# Side-chain replacements in a minibinder against an SLT domain protein

The target is a transglycosylase SLT domain-containing protein from Rhodobacterales.

Target sequence: MRKLIVKWANYYDVPVALVQRQIIRESTHRPYARNGPYYGLMQILPATARTMGFRGKPSDLLDADTNLQYAVKYLRGAWLLSDGDHATAVKWYSRGYYYEAKRRGMLKETGLVS

Starting minibinder sequence: MRISKKELKKILSEELKAFIKKENGKVTELDADFFLMGKFQEILRKMYLDGEYSEENHFYDEETGEILSDDEINELAENGAYKEIIEKELNQ

Backbone model:
Amino acid sequence: MRKLIVKWANYYDVPVALVQRQIIRESTHRPYARNGPYYGLMQILPATARTMGFRGKPSDLLDADTNLQYAVKYLRGAWLLSDGDHATAVKWYSRGYYYEAKRRGMLKETGLVS
Amino acid sequence: MRISKKELKKILSEELKAFIKKENGKVTELDADFFLMGKFQEILRKMYLDGEYSEENHFYDEETGEILSDDEINELAENGAYKEIIEKELNQ
């Protein structure tokens, strides 16, 4: 678990502590967690994962490596909009951040558009 | 919390209408699409993540009476799922 967290946190330049905080909040480190339409370690919707580039089937998001690959990318977008505040990043992850990214001219940097 | 597909569409249409009015009509199709996705995700988090779990929290099809599957819910969350609502509200 820790190796995968460090791998994707470093890959997307997101603080490891922020990724860990989000995992605890969403699934308590349970890669097979399901809550209605939400999947895995970071409780990502398949539609959100597709926006981040995911092309697999929803159940693939129960794999820890796959989940973190796309959910940490989404968290990266939230982090870029958070001005160095971890709690703000957690809120953006939960709420969605399209309008804030647009207001700041950051739709490409956050991965919401190509 | 039990929400039909028809009730969901009505909620989203009313939210988009209010948003367009608040923005003085300065809303693109992409803006509207992401806005509706965001509003639906707020409902989903309340039903499945942020609230107390309940087996009564579901969406259903009022025509068939069937509870929507997770796949059907995720289809409703897809970009472009509400094109008819968007076209209607942006052309007013």
């Amino acid at each position: 678990m820790r190796k995968l967290i460090v791998k994707w946190a470093n890959y997307y330049d997101v603080p490891v502590a922020l990724v860990q905080r989000q995992i605890i909040r969403e699934s308590t480190h349970r890669p097979y967690a399901r809550n209605g339409p939400y999947y895995g370690l970071m409780q990502i919707l398949p539609a959100t994962a597709r926006t981040m580039g995911f092309r697999g089937k929803p159940s693939d998001l129960l794999d820890a490596d796959t989940n973190l690959q796309y959910a940490v990318k989404y968290l990266r977008g939230a982090w870029l909009l958070s001005d160095g505040d971890h709690a703000t990043a957690v809120k953006w992850y939960s709420r969605g951040y399209y309008y804030e990214a647009k207001r700041r001219g950051m739709l490409k940097e956050t991965g919401l558009v190509s | 919390m039990r929400i039909s597909k028809k009730e969901l569409k009505k909620i989203l249409s009313e939210e988009l209408k209010a948003f367009i009015k608040k923005e003085n009509g300065k809303v693109t199709e992409l803006d509207a699409d992401f806005f509706l996705m965001g509003k639906f995700q707020e409902i989903l988090r309340k039903m499945y993540l942020d609230g107390e779990y309940s087996e009564e929290n579901h969406f259903y099809d009022e025509e068939t009476g069937e509870i929507l599957s997770d796949d059907e819910i995720n289809e409703l969350a897809e970009n472009g799922a509400y094109k008819e609502i968007i076209e209607k509200e942006l052309n007013q």

Every structure and every effect on binding described here comes from computation, with nothing measured in an experiment.

## 1. p.Leu44Gln

In the starting design, our first baseline, binder Leu44 rests against target Pro37, Tyr38 and Leu45. Does the p.Leu44Gln mutant retain, exceed or fall short of the baseline's predicted binding?

It falls far short, and no reliable bound arrangement emerges. This largely hydrophobic patch probably cannot compensate a polar amide for the water it gives up.

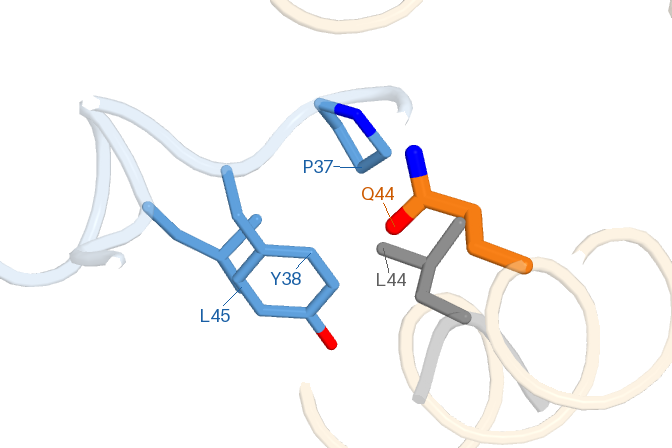
Binder p.Leu44Gln beside target Pro37, Tyr38 and Leu45, with the old side chain gray, the new one orange and target residues blue. Here and below, any dashes link polar atoms that lie close in one sampled model; the text follows the consensus of the predictions, so the two can differ.

## 2. p.Leu30Asp

Binder Leu30 leans on target Tyr98. For predicted binding, is p.Leu30Asp an upgrade or a downgrade?

A downgrade. The aspartate finds no lasting contact, and neighboring binder Asp31 loses its hydrogen bond to target Tyr98. A short, charged side chain is likely a poor cover for that aromatic ring.

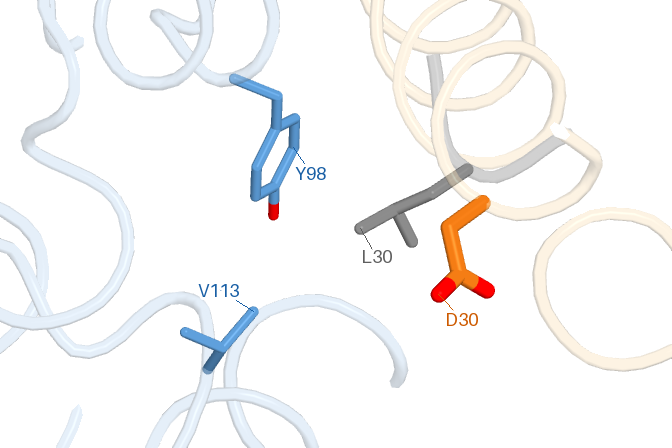
Binder p.Leu30Asp with target Tyr98 and Val113.

## 3. p.Glu78Leu

Glu78, in a binder loop, touches target Ala47 and forms a salt bridge with target Arg50. How is p.Glu78Leu expected to alter recognition of the target?

Predicted recognition worsens. Leucine touches both residues but cannot pair with the arginine's charge, which suggests that the salt bridge is the useful part of this contact.

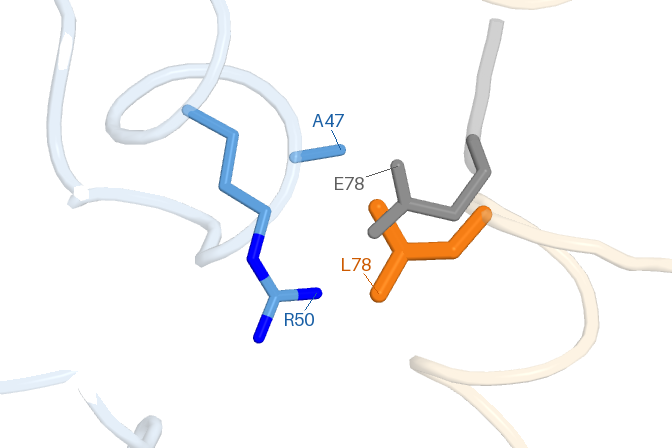
Binder p.Glu78Leu beside target Ala47 and Arg50.

## 4. p.Arg45Leu

Arg45, on the binder's second helix, makes a salt bridge with target Glu26, a backbone hydrogen bond to target Tyr38 and a contact with target Ser94. Is predicted binding lower or higher after p.Arg45Leu?

Much lower, and the mutant cannot be placed on the target with confidence. Leucine's side chain offers neither charge nor hydrogen bonds, a likely mismatch for this polar site.

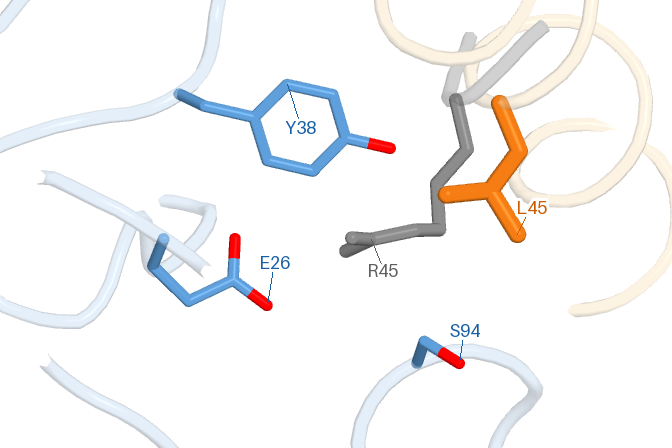
Binder p.Arg45Leu with target Glu26, Tyr38 and Ser94.

## 5. p.Glu78Asp

The replacement p.Glu78Asp shortens the binder's acidic side chain that meets target Ala47 and Arg50. Does this mutant match, beat or trail the baseline's computed binding?

It roughly matches it, and the baseline keeps Glu78. Aspartate preserves both the alanine contact and the salt bridge, so charge appears to matter more than length here.

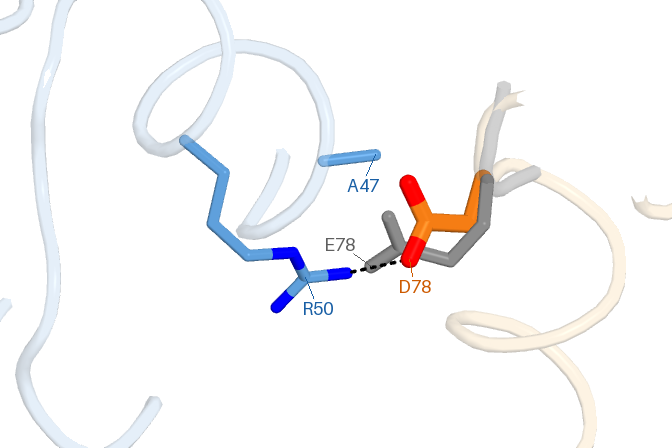
Binder p.Glu78Asp beside target Ala47 and Arg50.

## 6. p.Leu49Tyr

Binder Leu49 fits against target Asn35, Tyr38 and Gln43. Is p.Leu49Tyr an upgrade or a downgrade for modelled binding?

A downgrade. The new tyrosine hydrogen-bonds to target Glu26 and Gln43 and still touches target Tyr38, while binder Phe34 gains contact with target Thr51. However, the contact with target Asn35 disappears, and binder Tyr48 leaves target Tyr38. The larger ring may disturb the local fit more than its hydrogen bonds repay.

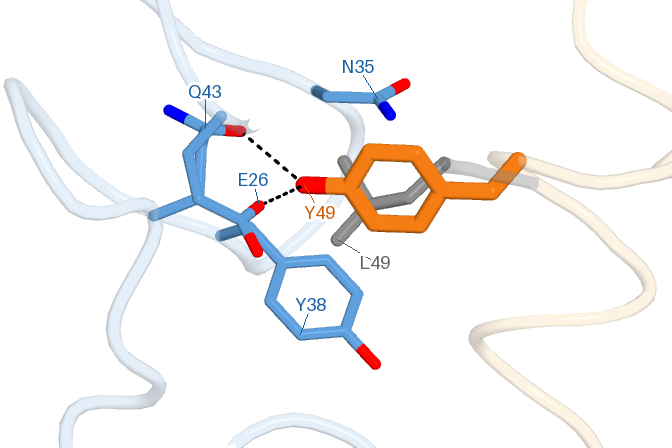
Binder p.Leu49Tyr among target Glu26, Asn35, Tyr38 and Gln43.

## 7. p.Tyr48Asn

Binder Tyr48 lies along the target loop formed by Asn35, Gly36, Pro37 and Tyr38. What does p.Tyr48Asn do to predicted recognition?

Recognition worsens sharply, leaving no dependable model of the complex. Asparagine is probably too small and polar to replace the broad surface that the ring presents to this loop.

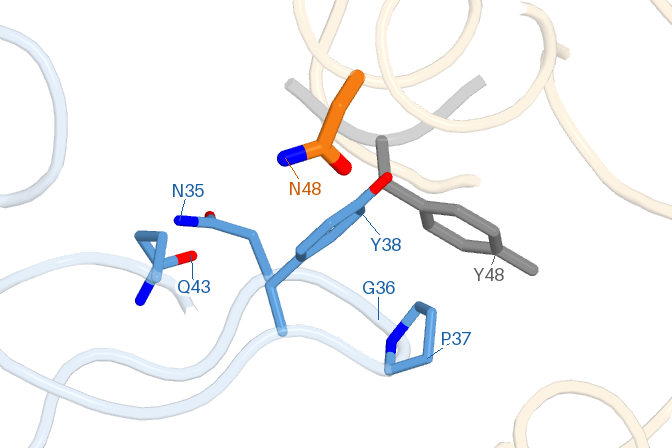
Binder p.Tyr48Asn with target Asn35, Gly36, Pro37, Tyr38 and Gln43.

## 8. p.Arg45Asp

The replacement p.Arg45Asp reverses the charge of the binder residue that pairs with target Glu26 and contacts target Tyr38 and Ser94. Is binding expected to be lower or higher?

Far lower, with no convincing bound structure. The aspartate would bring negative charge toward target Glu26, plausibly turning attraction into repulsion.

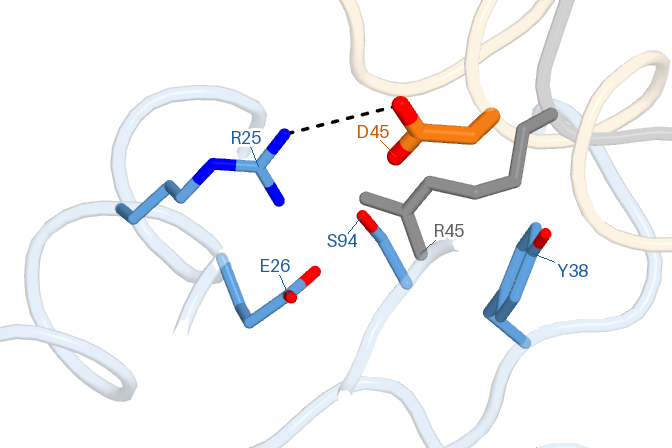
Binder p.Arg45Asp with target Arg25, Glu26, Tyr38 and Ser94.

## 9. p.Phe34Tyr

Phe34, on the binder's second helix, sits against target Tyr98. Does p.Phe34Tyr retain, exceed or fall short of the baseline's predicted binding?

It exceeds it, and this mutant becomes the baseline. The ring keeps its contact with target Tyr98 and now also touches target Leu112, with a hydrogen bond to that residue's backbone. The added hydroxyl seems to supply an anchor without sacrificing aromatic packing.

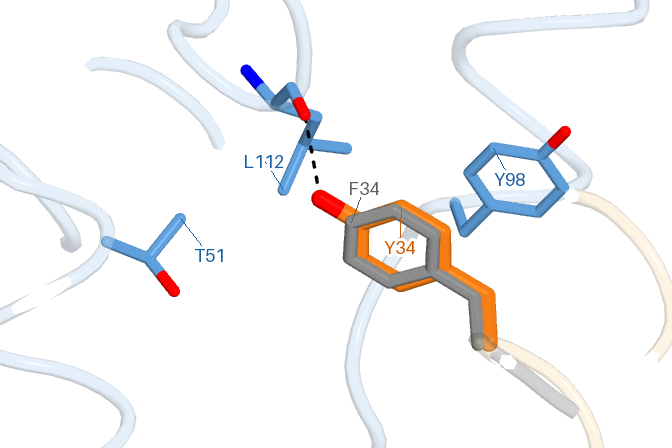
Binder p.Phe34Tyr with target Thr51, Tyr98 and Leu112.

## 10. p.Asn74Leu

Asn74, on the binder's third helix, touches target Pro37 and Pro46. For computed binding, is p.Asn74Leu a step up or down?

A large step down. Leucine keeps both contacts and adds target Tyr39 and Pro58, but packing is lost between binder Asp31 and target Lys102, and between binder Tyr48 and target Tyr38. Accommodating leucine may shift the binder at the expense of more valuable contacts.

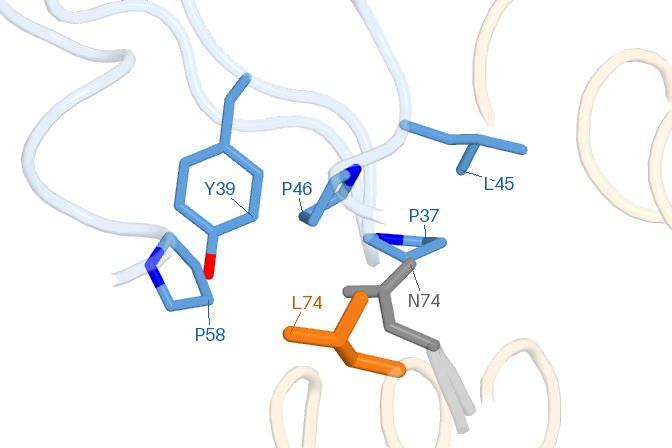
Binder p.Asn74Leu among target Pro37, Tyr39, Leu45, Pro46 and Pro58.

## 11. p.Arg45Asn

Binder Arg45 engages target Glu26, Tyr38 and Ser94, though it also lies near the like charge of target Arg25. How does p.Arg45Asn alter modelled recognition?

Recognition worsens. The salt bridge is gone, but asparagine hydrogen-bonds to target Tyr38 and the backbone of target Ser94. Binder Gln41 also bonds to that backbone while leaving target Leu45. These polar contacts may explain why the setback is smaller than with leucine or aspartate.

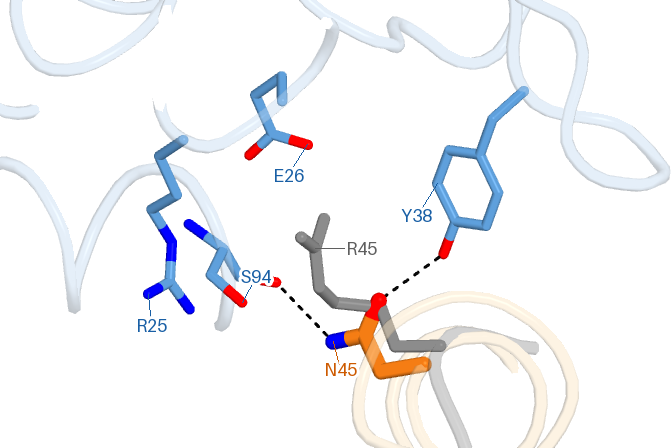
Binder p.Arg45Asn with target Arg25, Glu26, Tyr38 and Ser94.

## 12. p.Tyr34His

Binder Tyr34 touches target Tyr98 and Leu112 and hydrogen-bonds to the latter's backbone. Is predicted binding lower or higher after p.Tyr34His?

Lower. Histidine stays against target Tyr98 but loses both interactions with target Leu112, probably because its smaller ring cannot span the distance.

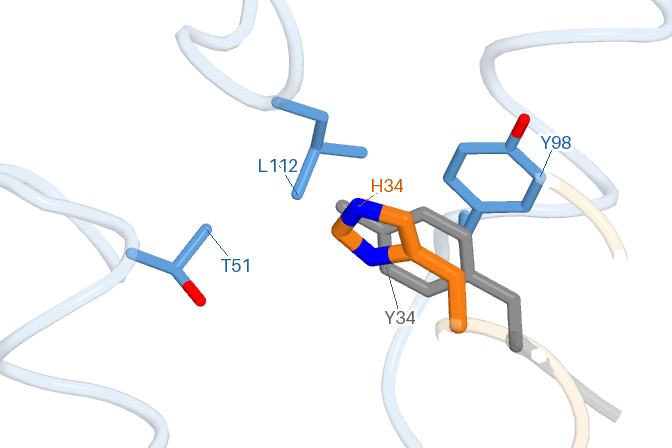
Binder p.Tyr34His with target Thr51, Tyr98 and Leu112.

## 13. p.Gly38Gln

Gly38, in the binder's second helix, has no consistent contact with the target. Does p.Gly38Gln equal, surpass or fall below the baseline's computed binding?

It surpasses it, and Gln38 joins Tyr34 in the baseline. The glutamine settles against target Gly96 and hydrogen-bonds to the backbone of target Tyr97 and Tyr98. Filling an empty space likely helps, and replacing a flexible glycine may also steady the helix.

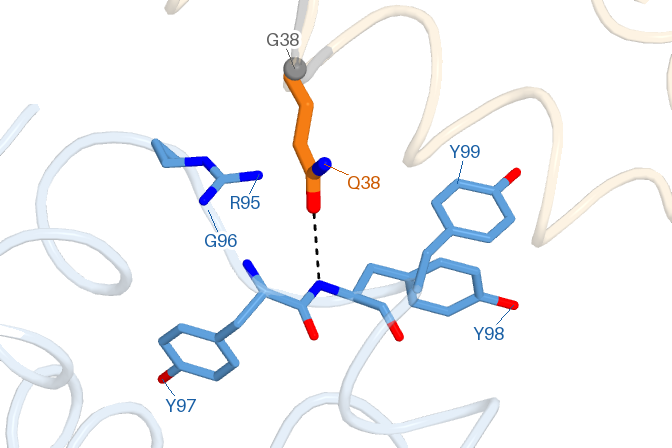
Binder p.Gly38Gln beside target Arg95, Gly96, Tyr97, Tyr98 and Tyr99.

## 14. p.Gln38Met

Binder Gln38 now meets target Gly96 and the backbone of target Tyr97 and Tyr98. For predicted binding, is p.Gln38Met an upgrade or a downgrade?

Neither; it is a sideways move, and glutamine stays. Methionine keeps the contact with target Gly96 without the hydrogen bonds. This suggests that occupying the space matters more than those particular bonds.

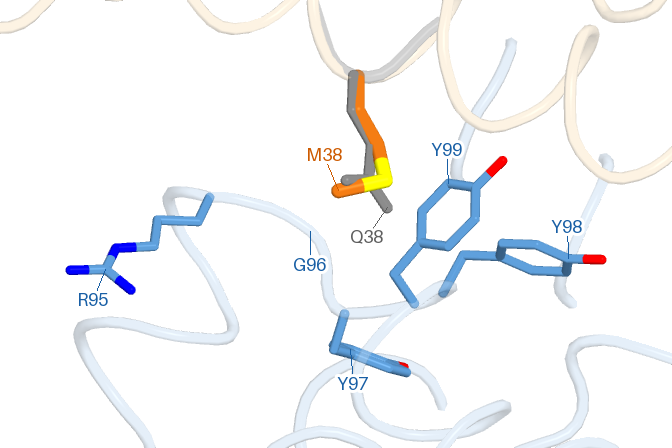
Binder p.Gln38Met beside target Arg95, Gly96, Tyr97, Tyr98 and Tyr99.

## 15. p.Arg45Leu

With Tyr34 and Gln38 in the binder, its Arg45 still contacts target Glu26, Tyr38 and Ser94. How does p.Arg45Leu affect predicted recognition in this setting?

Recognition again worsens greatly. Leucine keeps only the contact with target Ser94. Binder Leu30, Asp31 and Leu49 lose their packing against target Tyr98, Tyr99 and Asn35, respectively, although binder Tyr34 gains target Thr51. The earlier gains apparently cannot make up for losing arginine's polar interactions.

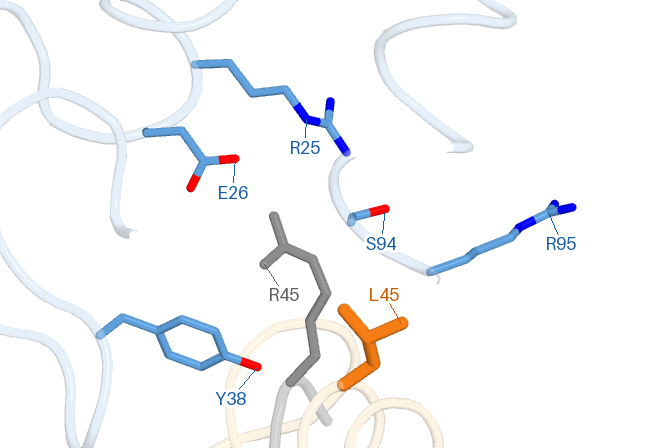
Binder p.Arg45Leu with target Arg25, Glu26, Tyr38, Ser94 and Arg95.

## 16. p.Tyr34Glu

The replacement p.Tyr34Glu puts an acid in place of the binder ring that meets target Tyr98 and Leu112. Does modelled binding rise or fall?

It falls steeply. Glutamate touches only target Tyr98, binder Leu30 and Asp31 stop packing against that ring, and binder Gln38 leaves target Gly96. A charge in this largely hydrophobic spot seems to unsettle the neighboring contacts too.

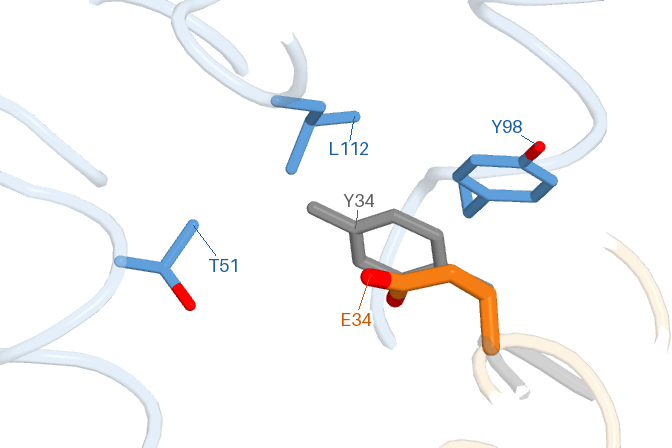
Binder p.Tyr34Glu with target Thr51, Tyr98 and Leu112.

## 17. p.Asp31Ala

Binder Asp31 nestles among target Tyr98, Tyr99 and Lys102, hydrogen-bonding to both tyrosines and forming a salt bridge with the lysine. Does p.Asp31Ala retain, exceed or fall short of the baseline's predicted binding?

It falls far short. Alanine only grazes target Lys102. Binder Leu30 moves from target Tyr98 to Lys102, binder Tyr34 trades target Leu112 for Leu107, and binder Met37 meets target Tyr98. The aspartate's polar network probably holds this end of the helix in position.

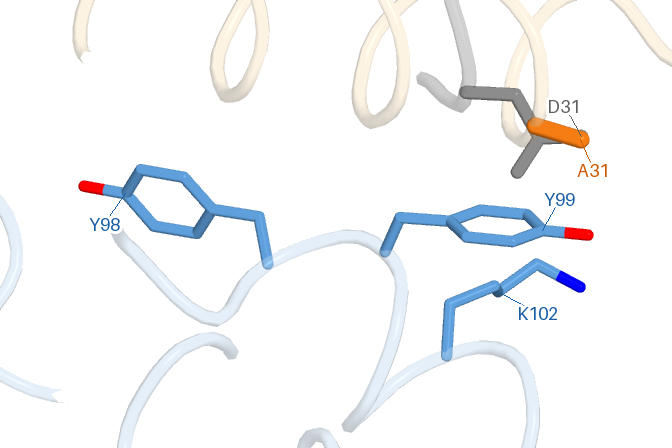
Binder p.Asp31Ala beside target Tyr98, Tyr99 and Lys102.

## 18. p.Leu49Trp

The replacement p.Leu49Trp enlarges the binder side chain lying against target Asn35, Tyr38 and Gln43. Is it an upgrade or a downgrade for expected binding?

A downgrade. Tryptophan keeps those partners and adds target Glu26, but binder Arg45 loses its backbone hydrogen bond to target Tyr38. As with tyrosine at this position, a bulky ring may crowd its neighbors.

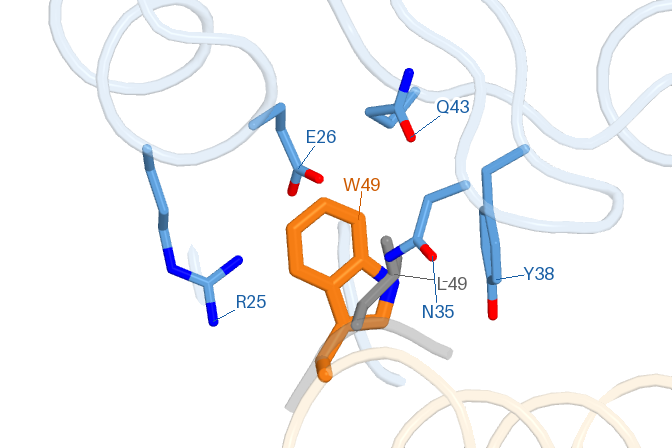
Binder p.Leu49Trp among target Arg25, Glu26, Asn35, Tyr38 and Gln43.

## 19. p.Gln41Glu

Gln41, on the binder's second helix, rests against target Leu45. Is predicted binding lower or higher after p.Gln41Glu?

Higher, and the replacement enters the baseline. Glutamate keeps that contact and adds packing and a hydrogen bond with target Tyr38. Binder Arg45 gives up its backbone hydrogen bond to that tyrosine and gains a bond to the backbone of target Ser94. A carboxylate is a strong acceptor for a tyrosine hydroxyl, which may favor this rearranged network.

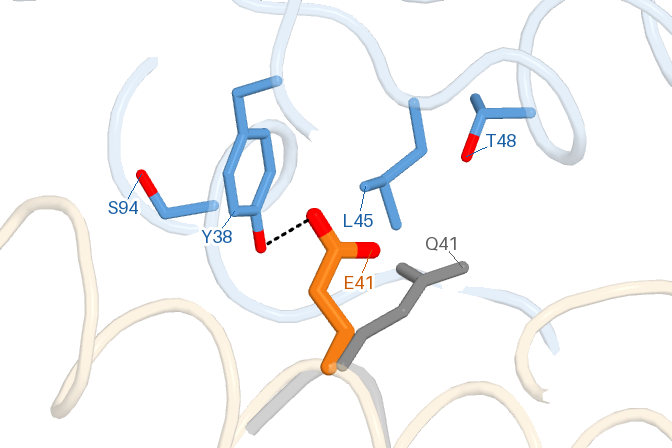
Binder p.Gln41Glu with target Tyr38, Leu45, Thr48 and Ser94.

## What this target wants from a binder

The best design overall is p.Phe34Tyr/p.Gly38Gln/p.Gln41Glu. It is predicted to bind far better than the starting design, and its interface is modelled with confidence.

Final sequence: MRISKKELKKILSEELKAFIKKENGKVTELDADYFLMQKFEEILRKMYLDGEYSEENHFYDEETGEILSDDEINELAENGAYKEIIEKELNQ

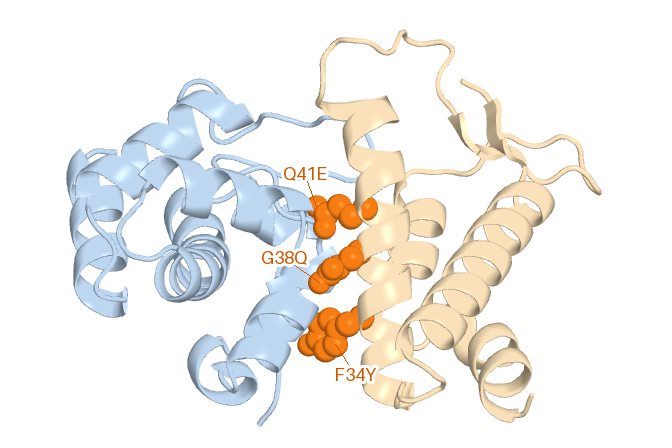
The whole final complex, with the target pale blue, the binder pale orange and the side chains of p.Phe34Tyr/p.Gly38Gln/p.Gln41Glu as orange spheres.

The predictions favor an interface carried mainly by the binder's second helix. Around target Tyr98, they call for a binder with hydrophobic Leu30, acidic Asp31 to pair with target Lys102, and Tyr34 to reach the backbone of target Leu112. Binder position 38 benefits from a side chain that reaches target Gly96, with glutamine and methionine serving about equally.

Around target Tyr38, the favored binder has Glu41 as a hydrogen-bond acceptor, Leu44 and Tyr48 for hydrophobic and aromatic packing, a modestly sized Leu49, and positive Arg45 facing target Glu26. Beyond that helix, the binder fares better with asparagine than leucine at 74, and with either acidic residue at 78 opposite target Arg50.

The predictions argue against making binder positions 30 or 44 polar, shrinking or removing the rings at 34 and 48, putting bulky aromatics at 49, and giving up the charges at 31, 45 and 78. Extra local contacts tend not to improve predicted binding when they displace established ones elsewhere.